Client: The target is a Peptidase C39 domain-containing protein from Colossusvirus, and the sequence used may be one domain of it.
Target sequence: MKVQFLTEQEHRLRLRAAHPRWKTQTKTHDPENGIEGNCTQAAFASLLGMELEEVPDFNTLHQGDEHAGAFWHHLYSWCREQGWLLQMRPANHVPDILYLADGPSPRGVGHFVIMKEGEIFHDPHPSRAGILEVKHTWMLLPVDPAEMKKVA
Starting binder, a 92-residue minibinder: DEEKEKLKAFLVAFLQFAGGPGLSVEEIEKIADELAAGKNEKLDKAFEKAYGKISKKEFKKLVEIIKKEADIDFSDDAVDSAYDQLNSPPSD
Both the interfaces and their effects on binding are computed, the effects being predicted from model-generated structures, and nothing here is measured. The first mutant is S to D at position 91, in the binder's C-terminal tail. What does S91 do, and what does D change?

Consultant: S91 packs against the target's E36, and its backbone hydrogen-bonds with the backbones of the target's G37 and G110. With D, predicted binding is unchanged, so the starting design remains the current lead. D91 keeps all those contacts but sets a negative charge near E36, also negative. The preserved backbone pairing probably matters more here than the side chain.

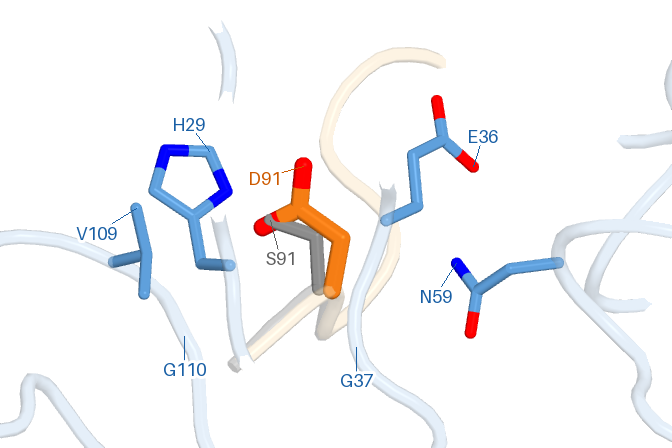
Close-up of S91D, with the old side chain in gray, the new one in orange and target residues including E36, G37 and G110 in blue. Throughout, dashed lines are the polar contacts of just the one model drawn; some don't hold up in repeat predictions, and the text doesn't count them.

Client: Next, A to K at position 9, on the binder's first helix. What is A9 touching?

Consultant: A9 packs on the target's H73. Predicted affinity is no different with K, and the replacement isn't carried forward. K9 still packs on H73 and adds a hydrogen bond to the target's S77, but the binder's K6 loses its own packing on H73, and E29 loses its packing on the target's L85. Gains and losses may simply cancel.

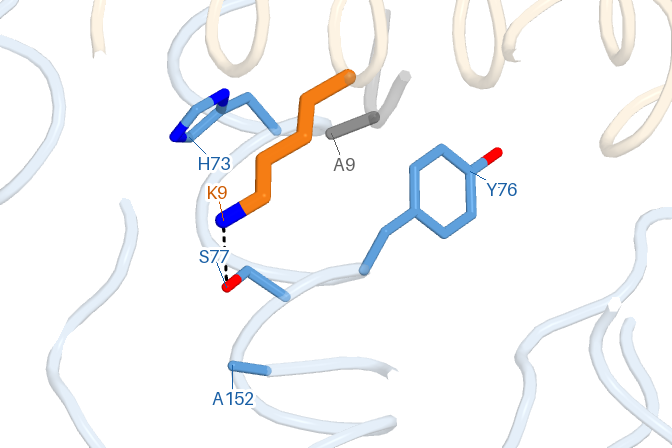
Close-up of A9K, with the target's H73, Y76 and S77 among the residues drawn.

Client: Then F to Y at position 17, further along the same helix. That adds one hydroxyl to the ring. What surrounds it?

Consultant: F17 sits among the target's W72, M88, H136 and W138, a largely aromatic and greasy patch. Computed binding goes down with Y, and the current lead stands. Y17 still packs on M88, H136 and W138 but no longer on W72. Elsewhere, K6 loses H73 while the binder's Y51 gains a hydrogen bond to the target's D65. A likely reason is that the hydroxyl brings polarity into a spot that offers it no hydrogen bond.

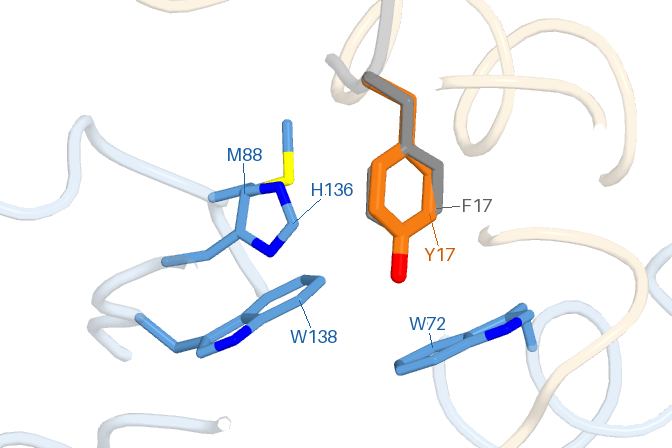
Close-up of F17Y, with the target's W72, M88, H136 and W138.

Client: What about A to I at position 13, one helical turn before F17?

Consultant: A13 makes only marginal contact with the target's W72. With I, predicted binding is improved, and this mutant becomes the current lead. I13 packs on both W72 and the target's Y76. The larger hydrophobic side chain presumably covers aromatic surface that alanine is too short to reach.

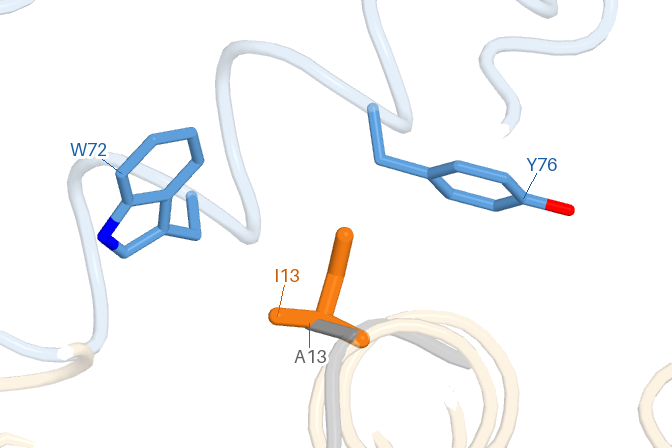
Close-up of A13I, with the target's W72 and Y76.

Client: With I13 in place, position 91 comes up again, this time S to T. Does the extra methyl group matter?

Consultant: S91 still packs on E36 and pairs through its backbone with G37 and G110. Predicted affinity holds level with T, so S91 stays. T91 makes the same contacts, which fits the small change in size and the unchanged polar character.

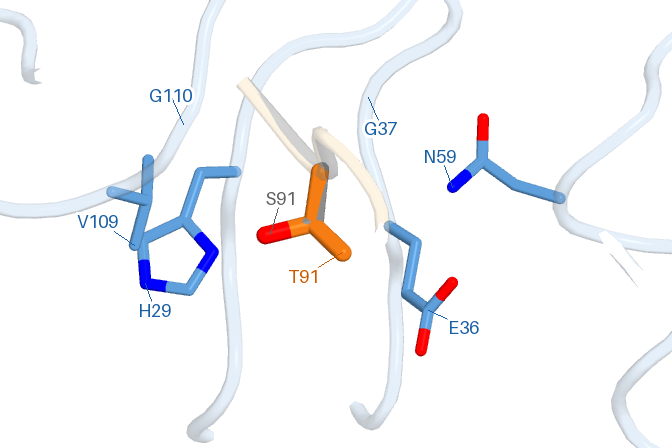
Close-up of S91T, with target residues including E36, G37 and G110.

Client: Back to position 17, with F to D. That swaps a ring for a short, charged side chain. What is at stake?

Consultant: In the current lead, F17 packs on the target's W72, M88 and W138. Predicted binding is reduced with D, and F17 is kept. D17 touches only M88, and the neighbouring I13 loses its packing on Y76. A negative charge probably pays a cost for being placed against such a hydrophobic surface, with nothing nearby to pair with it.

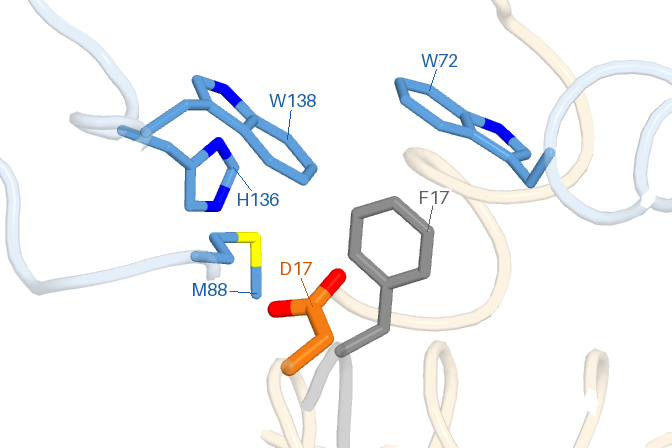
Close-up of F17D, with the target's W72, M88, H136 and W138.

Client: Now K to T at position 8, also on the first helix. K8 is positively charged; what is it near?

Consultant: It lies close to the target's R80, another positive charge, and makes no favourable contact. Even so, computed binding stays put with T, and K8 remains. T8 has only a marginal contact with the target's K149, while the binder's Q85 gains packing on H136. The repulsion at K8 is probably weak, since removing it brings no predicted benefit.

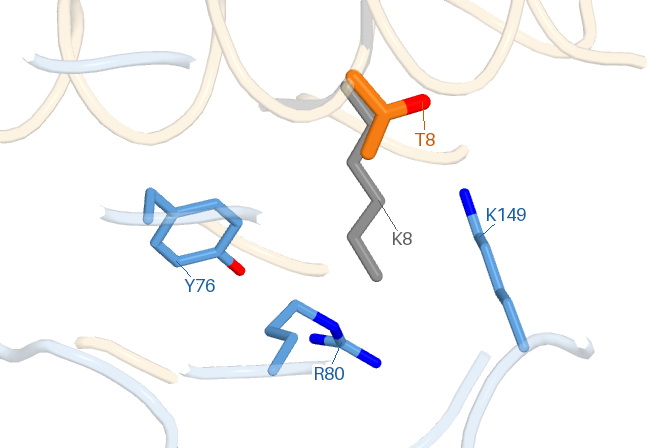
Close-up of K8T, with the target's Y76, R80 and K149.

Client: F to W at position 17 is next: still aromatic, but bigger. How does that compare with F17 on W72, M88 and W138?

Consultant: Computed binding goes up, and W17 enters the current lead. It packs on the same three target residues. Around it, the binder's Q16 gains a hydrogen bond to Y76 and packing on Y76 and the target's Q87, while V12 loses its packing on Y76 and E29 its hydrogen bond there. The wider ring system likely offers more surface to this aromatic patch.

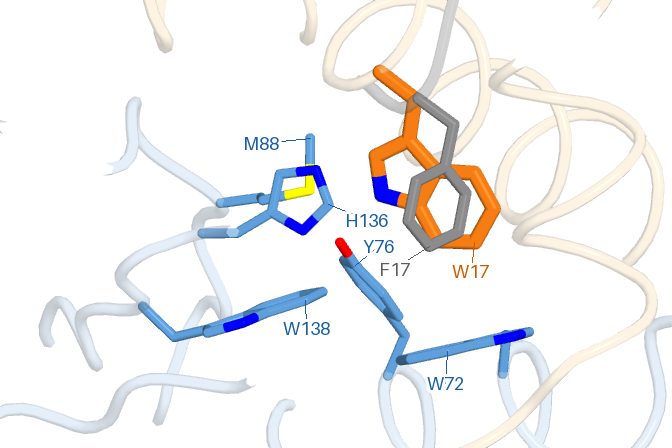
Close-up of F17W, with the target's W72, Y76, M88, H136 and W138.

Client: The next replacement is on the last helix, L to F at position 86. What does L86 contact?

Consultant: Only the target's G69, by packing. With F, predicted affinity is higher, and F86 joins the current lead. F86 packs on G69 just as L86 does, and the adjacent Q85 gains packing on W72. The contacts explain this only partly; a larger hydrophobic side chain may bury a little more surface.

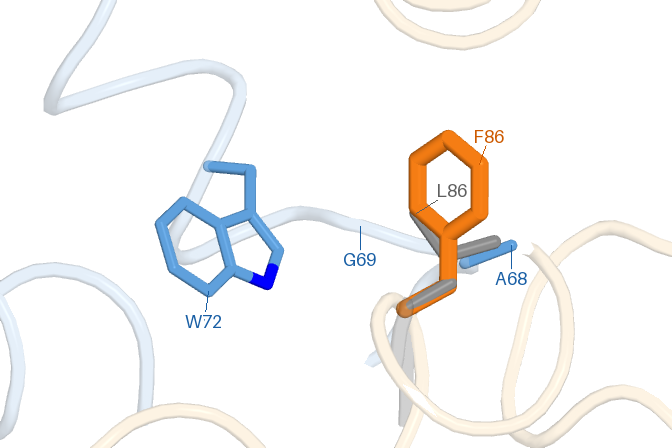
Close-up of L86F, with the target's A68, G69 and W72.

Client: Position 17 again, W to V. Valine is hydrophobic too, so is greasiness enough?

Consultant: In the current lead, W17 packs on W72, M88 and W138 and also hydrogen-bonds to Y76. Predicted affinity decreases greatly with V, so W17 stays. V17 reaches only M88, and Q16 loses both its hydrogen bond to and its packing on Y76. K6 gains packing on H73 and V12 on Y76, but that doesn't make up for it. Valine is probably too small, and lacks the aromatic ring that suits this patch.

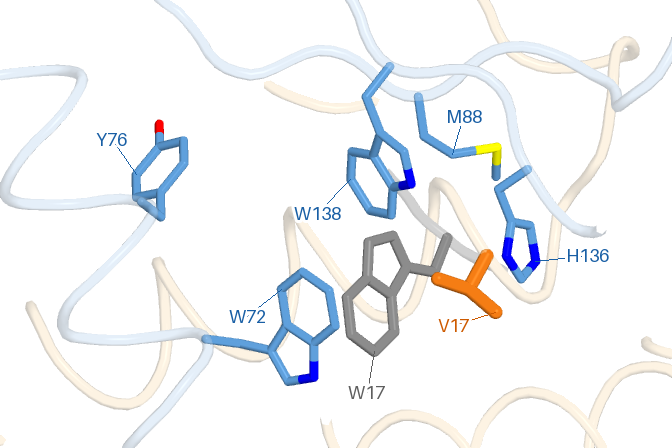
Close-up of W17V, with the target's W72, Y76, M88, H136 and W138.

Client: Next is D to L at position 92, the binder's last residue. What would be given up?

Consultant: A good deal: D92 forms a salt bridge with the target's R107, hydrogen bonds to S105 and H111, and packing on C39, R107, V109 and H111. Its backbone also bonds to Q25 and G110. Yet predicted binding is unchanged with L, and D92 is retained. L92 keeps the backbone bonds, adds one with the target's H29, and packs on S105, R107, V109, H111 and H125. Hydrophobic packing may compensate for the lost charge pairing.

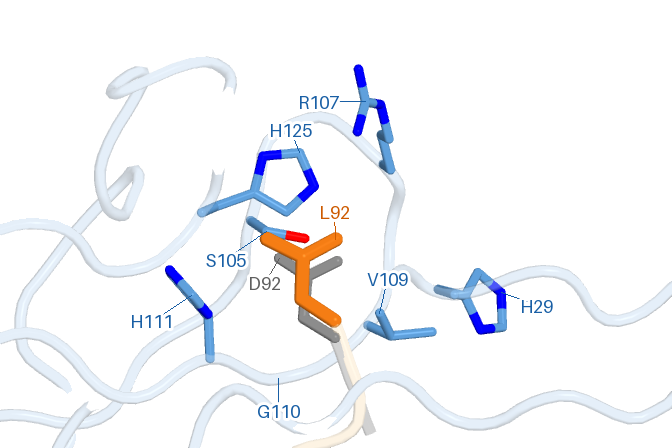
Close-up of D92L, with target residues including S105, R107, V109, G110, H111 and H125.

Client: Then Q to I at position 16, beside W17. What is Q16 doing?

Consultant: Its side chain hydrogen-bonds to the target's Y76 and to the backbones of L86 and M88, and it packs on Y76 and Q87. Computed binding goes down sharply with I, and Q16 stays. I16 only packs on M88. W17 loses its hydrogen bond to Y76, and Q85 loses its packing on W72 and its hydrogen bond to H136. Isoleucine can't hydrogen-bond through its side chain, which probably leaves the target's strand backbone without a partner.

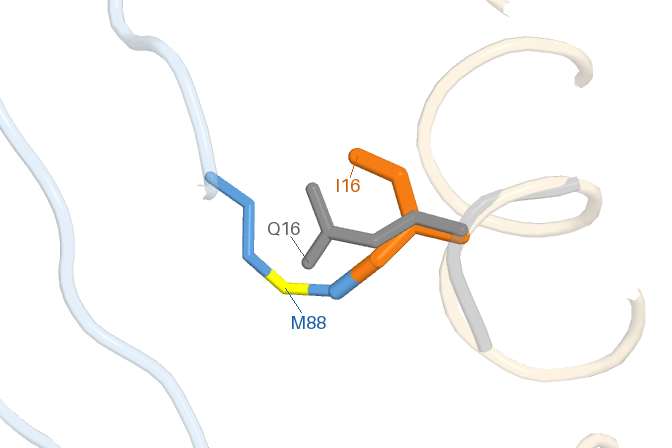
Close-up of Q16I, with the old binder laid onto the new pose and the target's M88 drawn.

Client: I to V at position 13 trims one carbon from a side chain that packs on W72 and Y76. Is that noticeable?

Consultant: It is: predicted binding is reduced, and I13 is kept. V13 still packs on Y76 but loses W72, and Q16 again loses its contacts with Y76. The shorter side chain likely fills the space beside W72 less well.

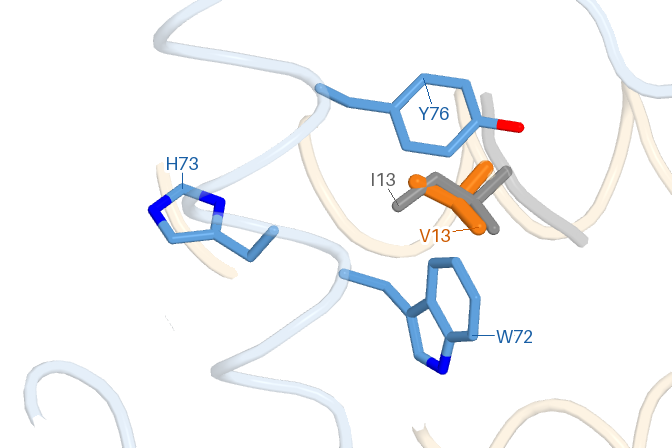
Close-up of I13V, with the target's W72, H73 and Y76.

Client: Now Q to A at position 85, on the last helix. Which of Q85's contacts belong to its side chain?

Consultant: The packing on W72 and the hydrogen bond to H136; a further hydrogen bond to W72 comes from the backbone. With A, predicted affinity is much lower, and Q85 remains. A85 keeps only the backbone bond, and Q16 loses its contacts with Y76. The missing polar side chain is the likely cause, perhaps made worse by the change at Q16.

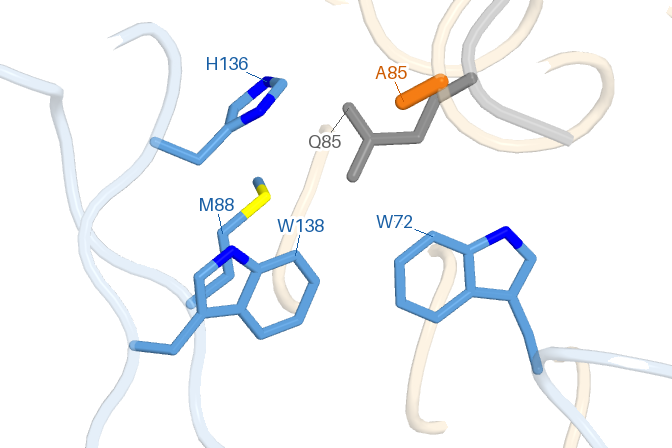
Close-up of Q85A, with the target's W72, M88, H136 and W138.

Client: Position 16 once more, Q to M. Methionine is similar in length, so can it stand in for Q16's bonds to Y76, L86 and M88?

Consultant: Apparently not, since computed binding goes down and Q16 stays. M16 packs on Q87 and M88 but makes none of those hydrogen bonds. W17 loses its bond to Y76 and Q85 its packing on W72, though K6 gains H73 and V12 gains Y76. Similar length seems not to replace the lost polarity.

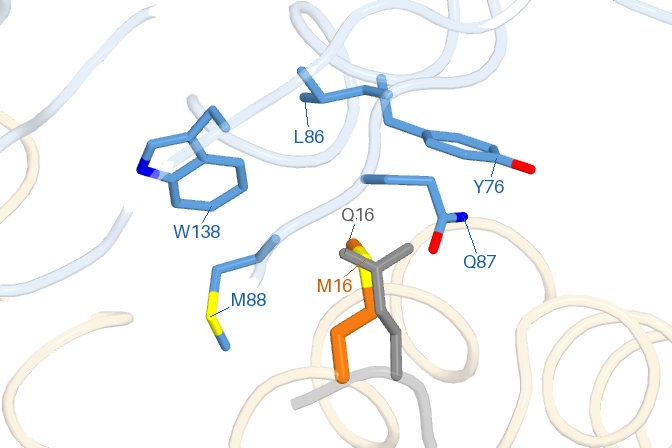
Close-up of Q16M, with the target's Y76, L86, Q87, M88 and W138.

Client: And A to I at position 9, where A9 packs on H73?

Consultant: Predicted affinity increases by a large margin, and I9 enters the current lead. I9 packs on H73 and on the target's R80. K6 also packs on H73, Q16 gains a hydrogen bond to Q87, and K8 again lies near R80. The bulkier hydrophobic side chain probably covers more of the target's helix, though the shifts around it may contribute.

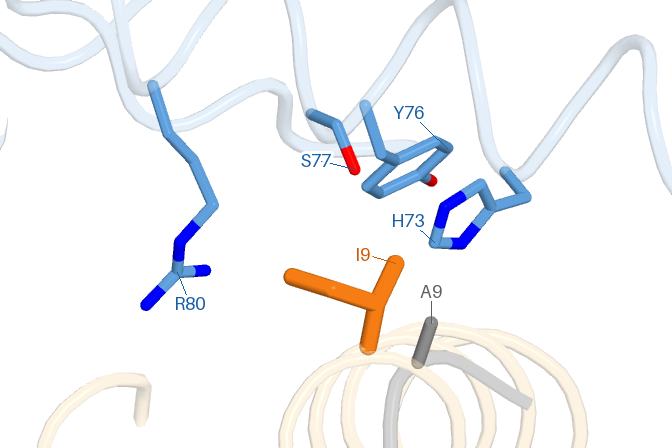
Close-up of A9I, with the target's H73, Y76, S77 and R80.

Client: Which design is best overall, then?

Consultant: This last mutant, which carries A9I, A13I, F17W and L86F. Its predicted binding is far better than the starting design's.
Final binder: DEEKEKLKIFLVIFLQWAGGPGLSVEEIEKIADELAAGKNEKLDKAFEKAYGKISKKEFKKLVEIIKKEADIDFSDDAVDSAYDQFNSPPSD

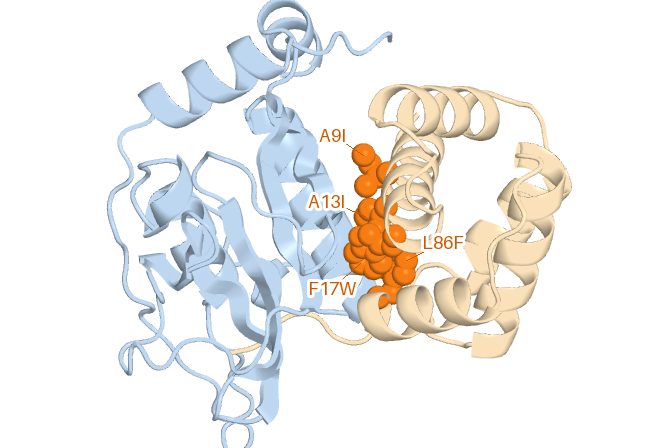
The whole final complex, with the target in pale blue, the binder in pale orange and the side chains that differ from the start as orange spheres.

Client: So what does this target want from a binder?

Consultant: The predictions favor a first helix that lays hydrophobic bulk along the target's H73, W72 and Y76. Position 13 does better with I than with A or V. Position 9 gains from I but not from K, although those two were tried on different backgrounds.

Position 17 needs a large aromatic side chain facing W72, M88 and W138. W is favored over F, while Y, D and V all lower predicted binding, so neither added polarity, nor charge, nor a small greasy side chain serves there.

Between these hydrophobic positions, 16 needs a side chain that can hydrogen-bond to Y76 and the strand backbone at L86 and M88. Q does this, while I and M don't. Position 85 also favors Q over A, with its side chain reaching H136. Position 86 prefers F to L, for less obvious reasons.

The tail is more forgiving. Position 91 accepts S, D or T while its backbone pairs with G37 and G110, and position 92 accepts D or L. Position 8 tolerates K or T. The tail's P89 and P90 pack on F71, and E29 forms a salt bridge with R80, but none of these three was varied, so their importance remains open.

What to avoid, on these predictions, is shrinking the side chains at 13 and 17, or giving up the hydrogen-bonding ones at 16 and 85.